Fitting an antibody Fv to the loops of a cupin protein

A site made largely of loops, rich in proline and glycine, poses an awkward chemical problem. It offers small nonpolar surfaces and exposed backbone among scattered charges of both signs, and a binder must repay the cost of displacing water from them. The target here is a cupin type-2 domain-containing protein from Pseudomonadota. Every structure and binding effect below is a computational prediction, with no experimental measurement behind it.

Target sequence: MDNLELNTHDDFTWLQTRPGERCTILIPAAKTAGAYSVVEIVSTPGDSTPTHVHETADEHYVILEGTMRIKYGDKVFDAHAGDSLTLKRNVPHAWGNPGKTPLRMLATTTPGGAEEVLIELDAGRFPDAVALADRLQIRLVDEKPFLP

Starting Fv: VH: DVQLQESGPSLVKPSQTLSLTCSVTGDSITDDKWSWIRKFPGNRLEYMGYVFGDDYTVYNPSLKSRISITRDTSKNQYYLDLNSVTTEDTATYYCANKEGEYWGQGTLVTVSA VL: DIVLTQSPATLSVTPGNSVSLSCRASQSVKFWVHWYQQKSHESPRLLIKAAAIRASGIPSRFSGSGSGTDFTLSINSVETEDFGMYFCQQILVEIPTFGGGTKLEIK

Co-folded model of the target and the binder:
Amino acid sequence: MDNLELNTHDDFTWLQTRPGERCTILIPAAKTAGAYSVVEIVSTPGDSTPTHVHETADEHYVILEGTMRIKYGDKVFDAHAGDSLTLKRNVPHAWGNPGKTPLRMLATTTPGGAEEVLIELDAGRFPDAVALADRLQIRLVDEKPFLP
Amino acid sequence: DVQLQESGPSLVKPSQTLSLTCSVTGDSITDDKWSWIRKFPGNRLEYMGYVFGDDYTVYNPSLKSRISITRDTSKNQYYLDLNSVTTEDTATYYCANKEGEYWGQGTLVTVSA
Amino acid sequence: DIVLTQSPATLSVTPGNSVSLSCRASQSVKFWVHWYQQKSHESPRLLIKAAAIRASGIPSRFSGSGSGTDFTLSINSVETEDFGMYFCQQILVEIPTFGGGTKLEIK
Repeated sequence: MDNLELNTHDDFTWLQTRPGERCTILIPAAKTAGAYSVVEIVSTPGDSTPTHVHETADEHYVILEGTMRIKYGDKVFDAHAGDSLTLKRNVPHAWGNPGKTPLRMLATTTPGGAEEVLIELDAGRFPDAVALADRLQIRLVDEKPFLP
Repeated sequence: DVQLQESGPSLVKPSQTLSLTCSVTGDSITDDKWSWIRKFPGNRLEYMGYVFGDDYTVYNPSLKSRISITRDTSKNQYYLDLNSVTTEDTATYYCANKEGEYWGQGTLVTVSA
Repeated sequence: DIVLTQSPATLSVTPGNSVSLSCRASQSVKFWVHWYQQKSHESPRLLIKAAAIRASGIPSRFSGSGSGTDFTLSINSVETEDFGMYFCQQILVEIPTFGGGTKLEIK
């Protein structure tokens, strides 16, 4: 087991998981013994998630560029570059890009594993993505995008 | 229920600007992406572009120098301007949200001298 | 540009029979294809989202399948109200493109 790994920018594979979302897996769960994963996300103006809940994992976001609008439980608020937040398990949430420039952020998921759903979505294997999300206890609350 | 209705001239002369309005009722236009699509004689559909927010627009490259899509949230309307039209711009014009859930009835615009 | 080729251009069918309409993309669009129905003198009606998800209010006789470059709209036991034009649309990139359409007509 290596004590130090350097992953360079040029080695990253970018995935497209929605028309307005691209992401890359910076640190997969396999490299952390399942403890966490780290994904960089770029979201275009008007892109958003539906409302969903993670029953077994927390998501920790650091905003690098742009504006993230968040629905967390019943609250809606914006986060900006330099801000950080945790979307705790068992709290329904959604996020989107309400701005006119790209939203760029890091998402750390604890424990890891949800990043594998992104791989299935990028490959166009939708039934496999749904089955994996179900095994990871990621639940869709409302299929309507937060920012339609 | 969300409803969309196109309005504007049915006849436009070559070299003029085609201007259409889409009026939206039943929901606010603020948070969706609002599109213009046209259907040529012969059933070919062309996606023209959309607007999101006040300043974010995406246009079909084939129309880029001629097209403008804008909105006015106070009137709950959005607009198409297509400059320097020719007879090849004769088509039925539709407004629709980008996801394609809501469409207007369509308005035929003929470009002729 | 991503080109969508629909086949056949015209499909004649007796009501009660089943049909499949094809849409082929010039490059992979993953699963980001919508299907629309357009009857004479009407606006397009969204039938299928993202290759396989029926839109709200669409009868279960309509189904979609496919991924990558090859997509199919299936109509099980065609009804008389189903005749008209059918269009596929890719939505993977910022400017969607449409196929040329398949006309479904009574045999």

Numbering is sequential along each chain. Antibody residues are marked heavy or light, and all others are the target's. Each mutant is built on the running best and compared with it.

We begin with asparagine in place of heavy Asp32, a CDR-H1 residue lying against Pro148, where the modelled target chain ends. This mutant is predicted to bind far better and becomes the running best. Asparagine keeps that contact, while neighbouring heavy Lys33 gains hydrogen bonds to the backbone of Leu147 and Pro148. Removing a negative charge near the terminal carboxylate probably lets the loop settle.

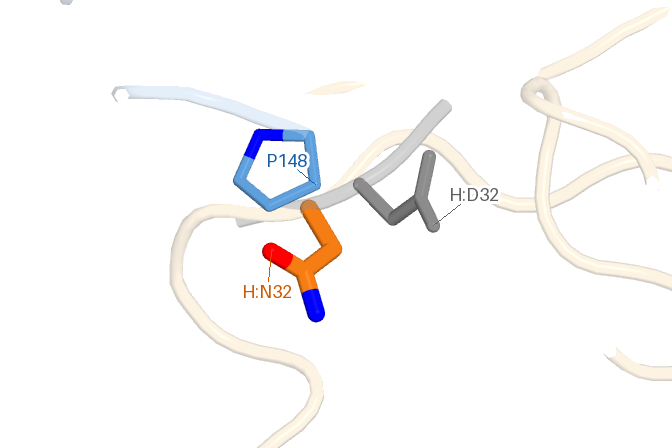
Asparagine in place of heavy Asp32 beside Pro148, with the old side chain gray, the new one orange and the target blue. In every panel, a dashed line is a polar contact in that particular model; the discussion ignores those that don't recur across predictions.

In CDR-H2, glutamine in place of heavy Phe52 comes with asparagine in place of heavy Asp55. The phenylalanine rests on Pro45, Gly46 and Pro98, and the aspartate forms a salt bridge with Lys100. The pair underperforms in silico. Glutamine trades the packing for a hydrogen bond to the Pro45 backbone, and asparagine only grazes Lys100. Either loss could be responsible.

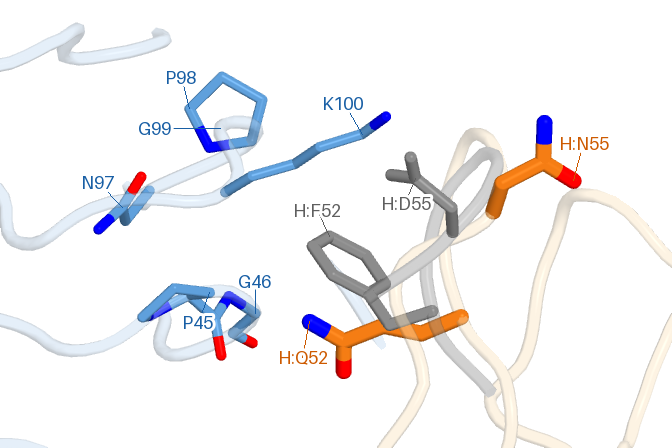
Glutamine at heavy 52 and asparagine at heavy 55, with Pro45, Gly46, Pro98 and Lys100.

Tyrosine in place of heavy Phe52 adds just a hydroxyl to the ring covering that proline and glycine patch. Predicted binding is far worse, and no reliable pose emerges. Perhaps the fit leaves the hydroxyl neither room nor a partner.

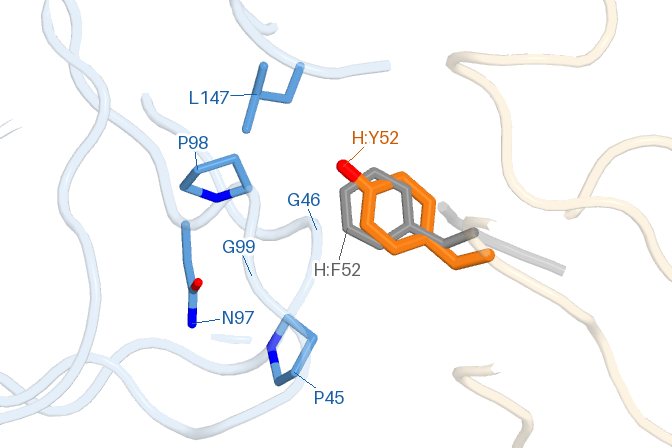
Tyrosine in place of heavy Phe52, near Pro45, Gly46 and Pro98.

Next, glutamine in place of heavy Asn32, beside Pro148, joins arginine in place of light Lys30. This CDR-L1 lysine forms a salt bridge with Asp122, hydrogen-bonds to the backbone of Gln16 and Asp122, and touches Gly124. The mutant underperforms badly in silico and cannot be placed with confidence. Both edits preserve the chemistry but enlarge the side chain, so crowding at either position is plausible.

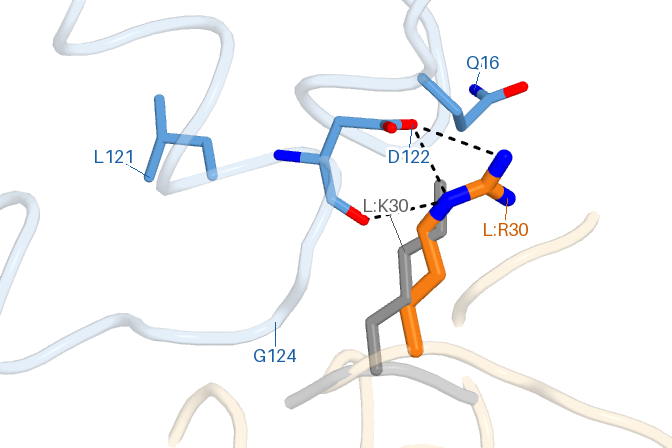
Arginine in place of light Lys30, near Gln16, Asp122 and Gly124.

Asparagine in place of heavy Asp31, which brushes Arg69 and Pro148, together with aspartate in place of heavy Asn32, against Pro148, shifts a charge along by one residue. The result is predicted to bind far worse. Heavy Lys33 loses its main-chain hydrogen bond to Pro148, heavy Phe52 leaves Pro98, and light Lys49 loses a salt bridge with Glu143. Given the first mutant, the restored aspartate is the likelier cause.

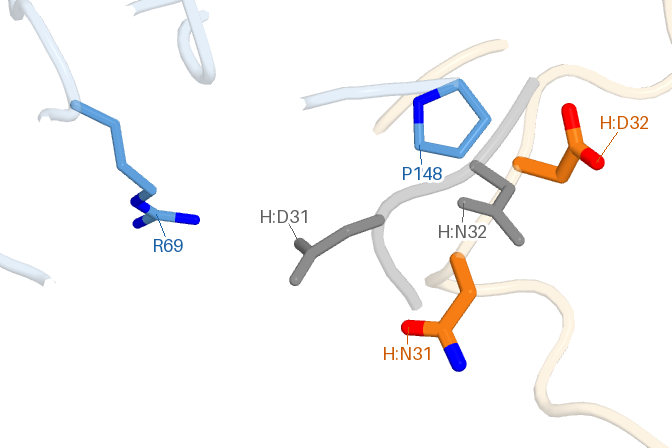
Asparagine at heavy 31 and aspartate at heavy 32, with Arg69 and Pro148.

Serine in place of light Val93 alters a CDR-L3 residue with no lasting target contact. It outperforms the running best in silico and is carried forward. Serine makes no steady contact either, so the contacts offer no explanation, though an effect on loop shape is possible.

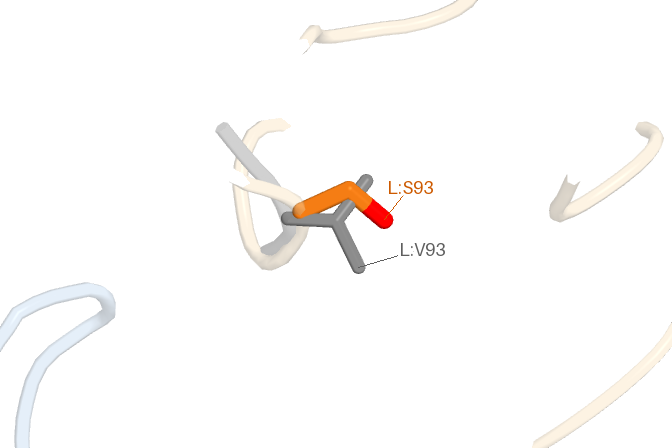
Serine in place of light Val93, with no target residue close enough to draw.

Glycine in place of heavy Asp31 removes a side chain that only skims Arg69, Leu147 and Pro148. Predicted binding is about the same, and aspartate stays. Glycine still brushes Pro148, and the salt bridge from heavy Asp55 to Lys100 disappears as heavy Asp54 gains a backbone hydrogen bond there. Neither Asp31 nor that bridge seems essential.

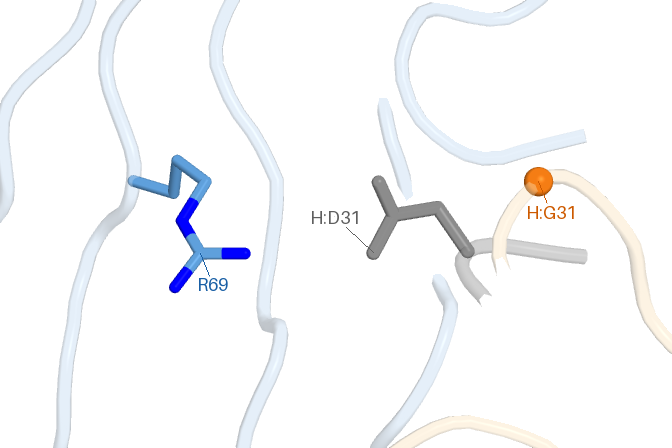
Glycine in place of heavy Asp31, near Arg69.

Back in CDR-L3, serine in place of light Pro96 changes another residue without a steady target contact. The mutant performs comparably in silico and is not kept. Serine also stays off the target, and the loop apparently tolerates losing the rigid ring.

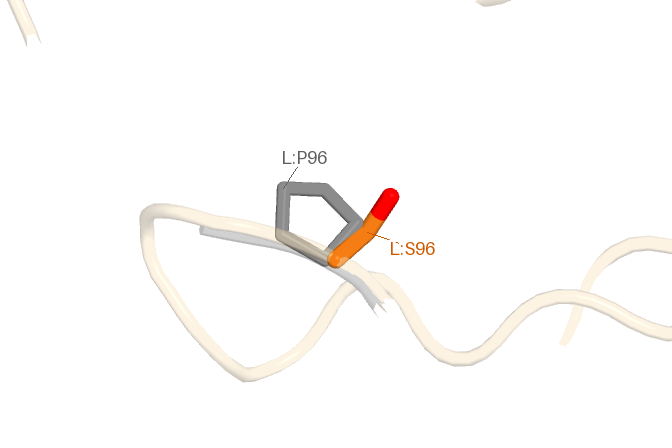
Serine in place of light Pro96, with no target residue close enough to draw.

Asparagine in place of light Lys30 is combined with leucine in place of light Ile91. The lysine engages Gln16, Asp122 and Gly124, while the CDR-L3 isoleucine just reaches Pro19. This combination is predicted to bind far worse, with no dependable pose. A short neutral amide cannot form the salt bridge, which may be the reason, but the leucine could contribute too.

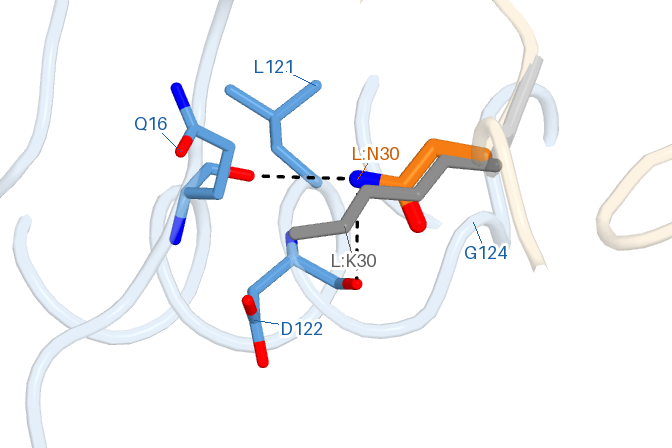
Asparagine in place of light Lys30, near Gln16, Asp122 and Gly124.

Tryptophan in place of heavy Asn32, on Pro148, accompanies methionine in place of heavy Tyr56, whose ring lies against Pro45 and Lys100. In silico, the mutant underperforms. Tryptophan still meets Pro148, but methionine exchanges Pro45 for Gly99, heavy Lys33 loses a hydrogen bond to Pro148, and heavy Phe52 leaves Pro98. Added bulk at one position or the lost ring at the other may loosen the fit.

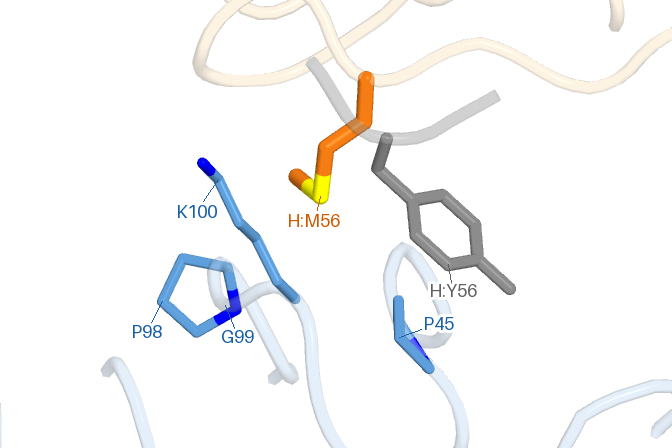
Methionine in place of heavy Tyr56, near Pro45, Gly99 and Lys100.

Aspartate in place of heavy Asn32, next to Pro148, now comes with threonine in place of light Pro96, which has no steady contact. Binding is predicted to be much worse. Aspartate still touches Pro148 and threonine stays off the target, but heavy Lys33 loses its hydrogen bonds to Gly46, Leu147 and Pro148. This again points to the charge at heavy 32, although threonine is untested alone.

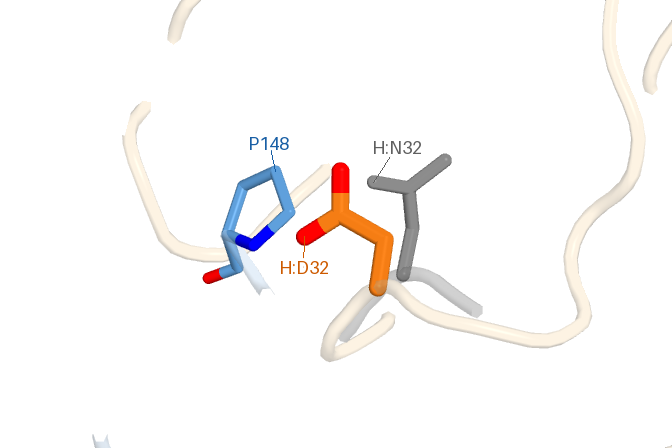
Aspartate in place of heavy Asn32, beside Pro148.

Asparagine in place of heavy Lys33 is paired with isoleucine in place of light Phe31. The lysine bonds to the backbone of Gly46, Leu147 and Pro148, and the phenylalanine nestles against Leu121, Gly124 and Phe126. The pair underperforms by a wide margin in silico, leaving the pose uncertain. Shorter side chains may fall short of their partners on either chain.

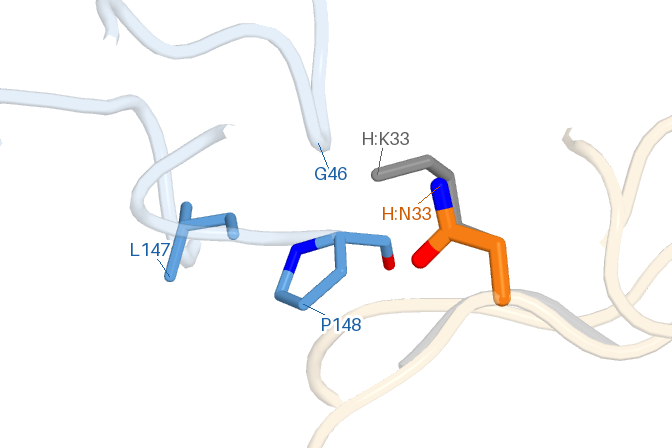
Asparagine in place of heavy Lys33, overlaid on the earlier design's pose, with Gly46, Leu147 and Pro148.

Proline in place of heavy Phe52 takes the aromatic ring away from Pro45, Gly46 and Pro98. It is predicted to bind far worse and yields no trustworthy pose. Proline probably covers too little of the patch and may also distort the backbone.

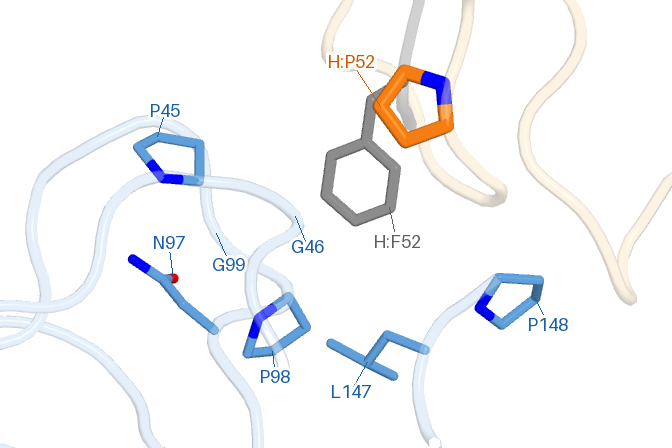
Proline in place of heavy Phe52, near Pro45, Gly46 and Pro98.

Serine in place of heavy Asn32, against Pro148, arrives with glutamate in place of heavy Asp54, a CDR-H2 residue lacking steady target contact. Together they outperform the running best in silico, and both are retained. Serine stays on Pro148 and glutamate finds no lasting partner. A smaller neutral residue may suit the chain end, but the contacts do not explain the gain or assign it to either edit.

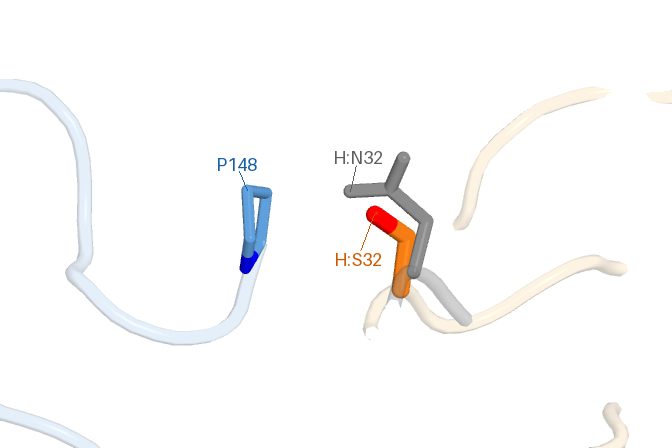
Serine in place of heavy Asn32, beside Pro148.

Phenylalanine in place of heavy Lys33 replaces a side chain that touches Gly46 and bonds to the backbone of Gly46, Leu147 and Pro148. The prediction is for far worse binding. The ring packs against Gly46 and the main-chain bond to Pro148 survives, but the side-chain hydrogen bonds vanish, probably leaving target oxygens without a donor.

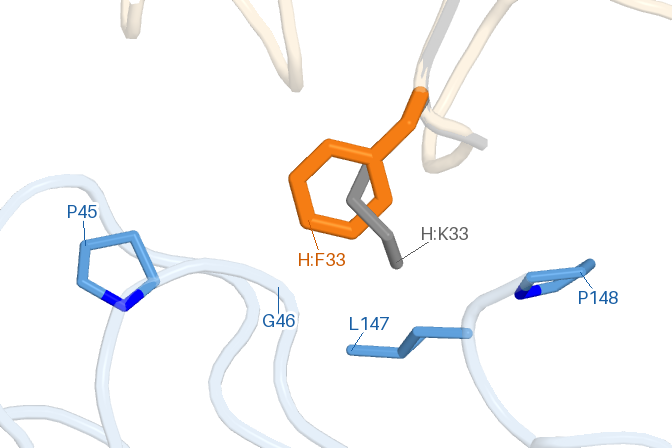
Phenylalanine in place of heavy Lys33, near Gly46, Leu147 and Pro148.

Leucine in place of heavy Phe52 offers Pro45, Gly46 and Pro98 a branched hydrocarbon where the ring sat. This mutant strongly underperforms in silico. Leucine reaches only Pro45, suggesting that the patch needs a broad, flat face as well as hydrophobicity.

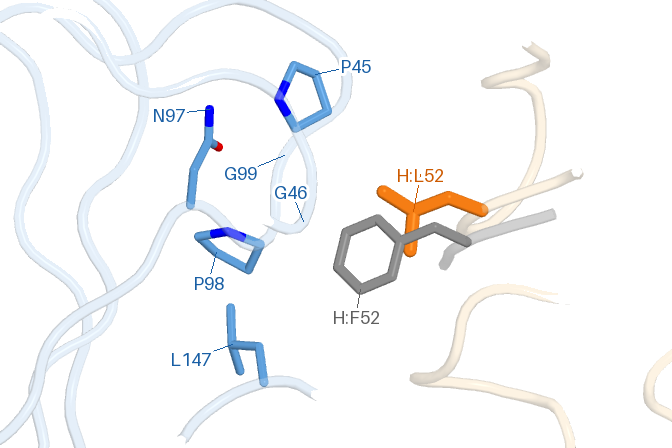
Leucine in place of heavy Phe52, near Pro45, Gly46 and Pro98.

Histidine in place of heavy Lys33 brings a polar ring to the position that bonds to Gly46, Leu147 and Pro148. It is predicted to bind about as well, so lysine remains. Histidine packs against Gly46 and Pro148 and keeps both side-chain and main-chain hydrogen bonds to the Pro148 backbone. Its ability to donate a hydrogen bond may be what separates it from phenylalanine.

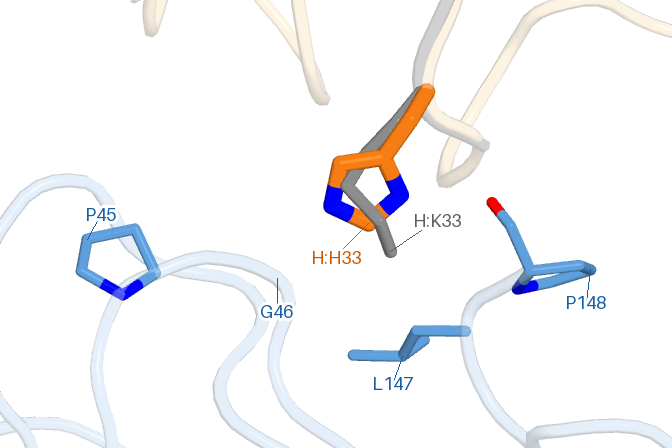
Histidine in place of heavy Lys33, near Gly46, Leu147 and Pro148.

The best design overall carries serine at heavy 32, glutamate at heavy 54 and serine at light 93. It is predicted to bind far better than the start, with a confidently modelled interface.

Final Fv: VH: DVQLQESGPSLVKPSQTLSLTCSVTGDSITDSKWSWIRKFPGNRLEYMGYVFGEDYTVYNPSLKSRISITRDTSKNQYYLDLNSVTTEDTATYYCANKEGEYWGQGTLVTVSA VL: DIVLTQSPATLSVTPGNSVSLSCRASQSVKFWVHWYQQKSHESPRLLIKAAAIRASGIPSRFSGSGSGTDFTLSINSVETEDFGMYFCQQILSEIPTFGGGTKLEIK

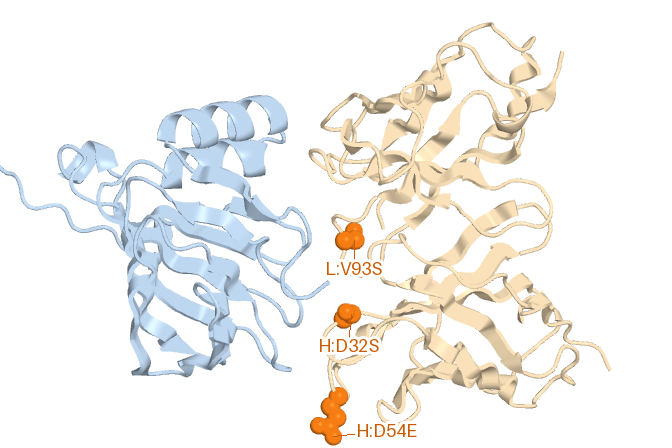
The whole final complex, target pale blue and binder pale orange, with side chains that differ from the start as orange spheres.

For this target, the predictions favor a small, neutral, polar residue at heavy 32 beside Pro148, and a donor at heavy 33, lysine or histidine, that reaches the target's backbone. Heavy 52 does best as phenylalanine across Pro45, Gly46 and Pro98. Light Lys30 at Asp122, light Phe31 against Leu121 and Phe126, and heavy Tyr56 on Pro45 look worth keeping, though each was changed only alongside another edit. Serine is favored over valine at light 93, while heavy 31 and light 96 allow some latitude. The predictions argue against aspartate, and possibly bulk, at heavy 32, a nonpolar ring at heavy 33, and even as modest a change as tyrosine at heavy 52.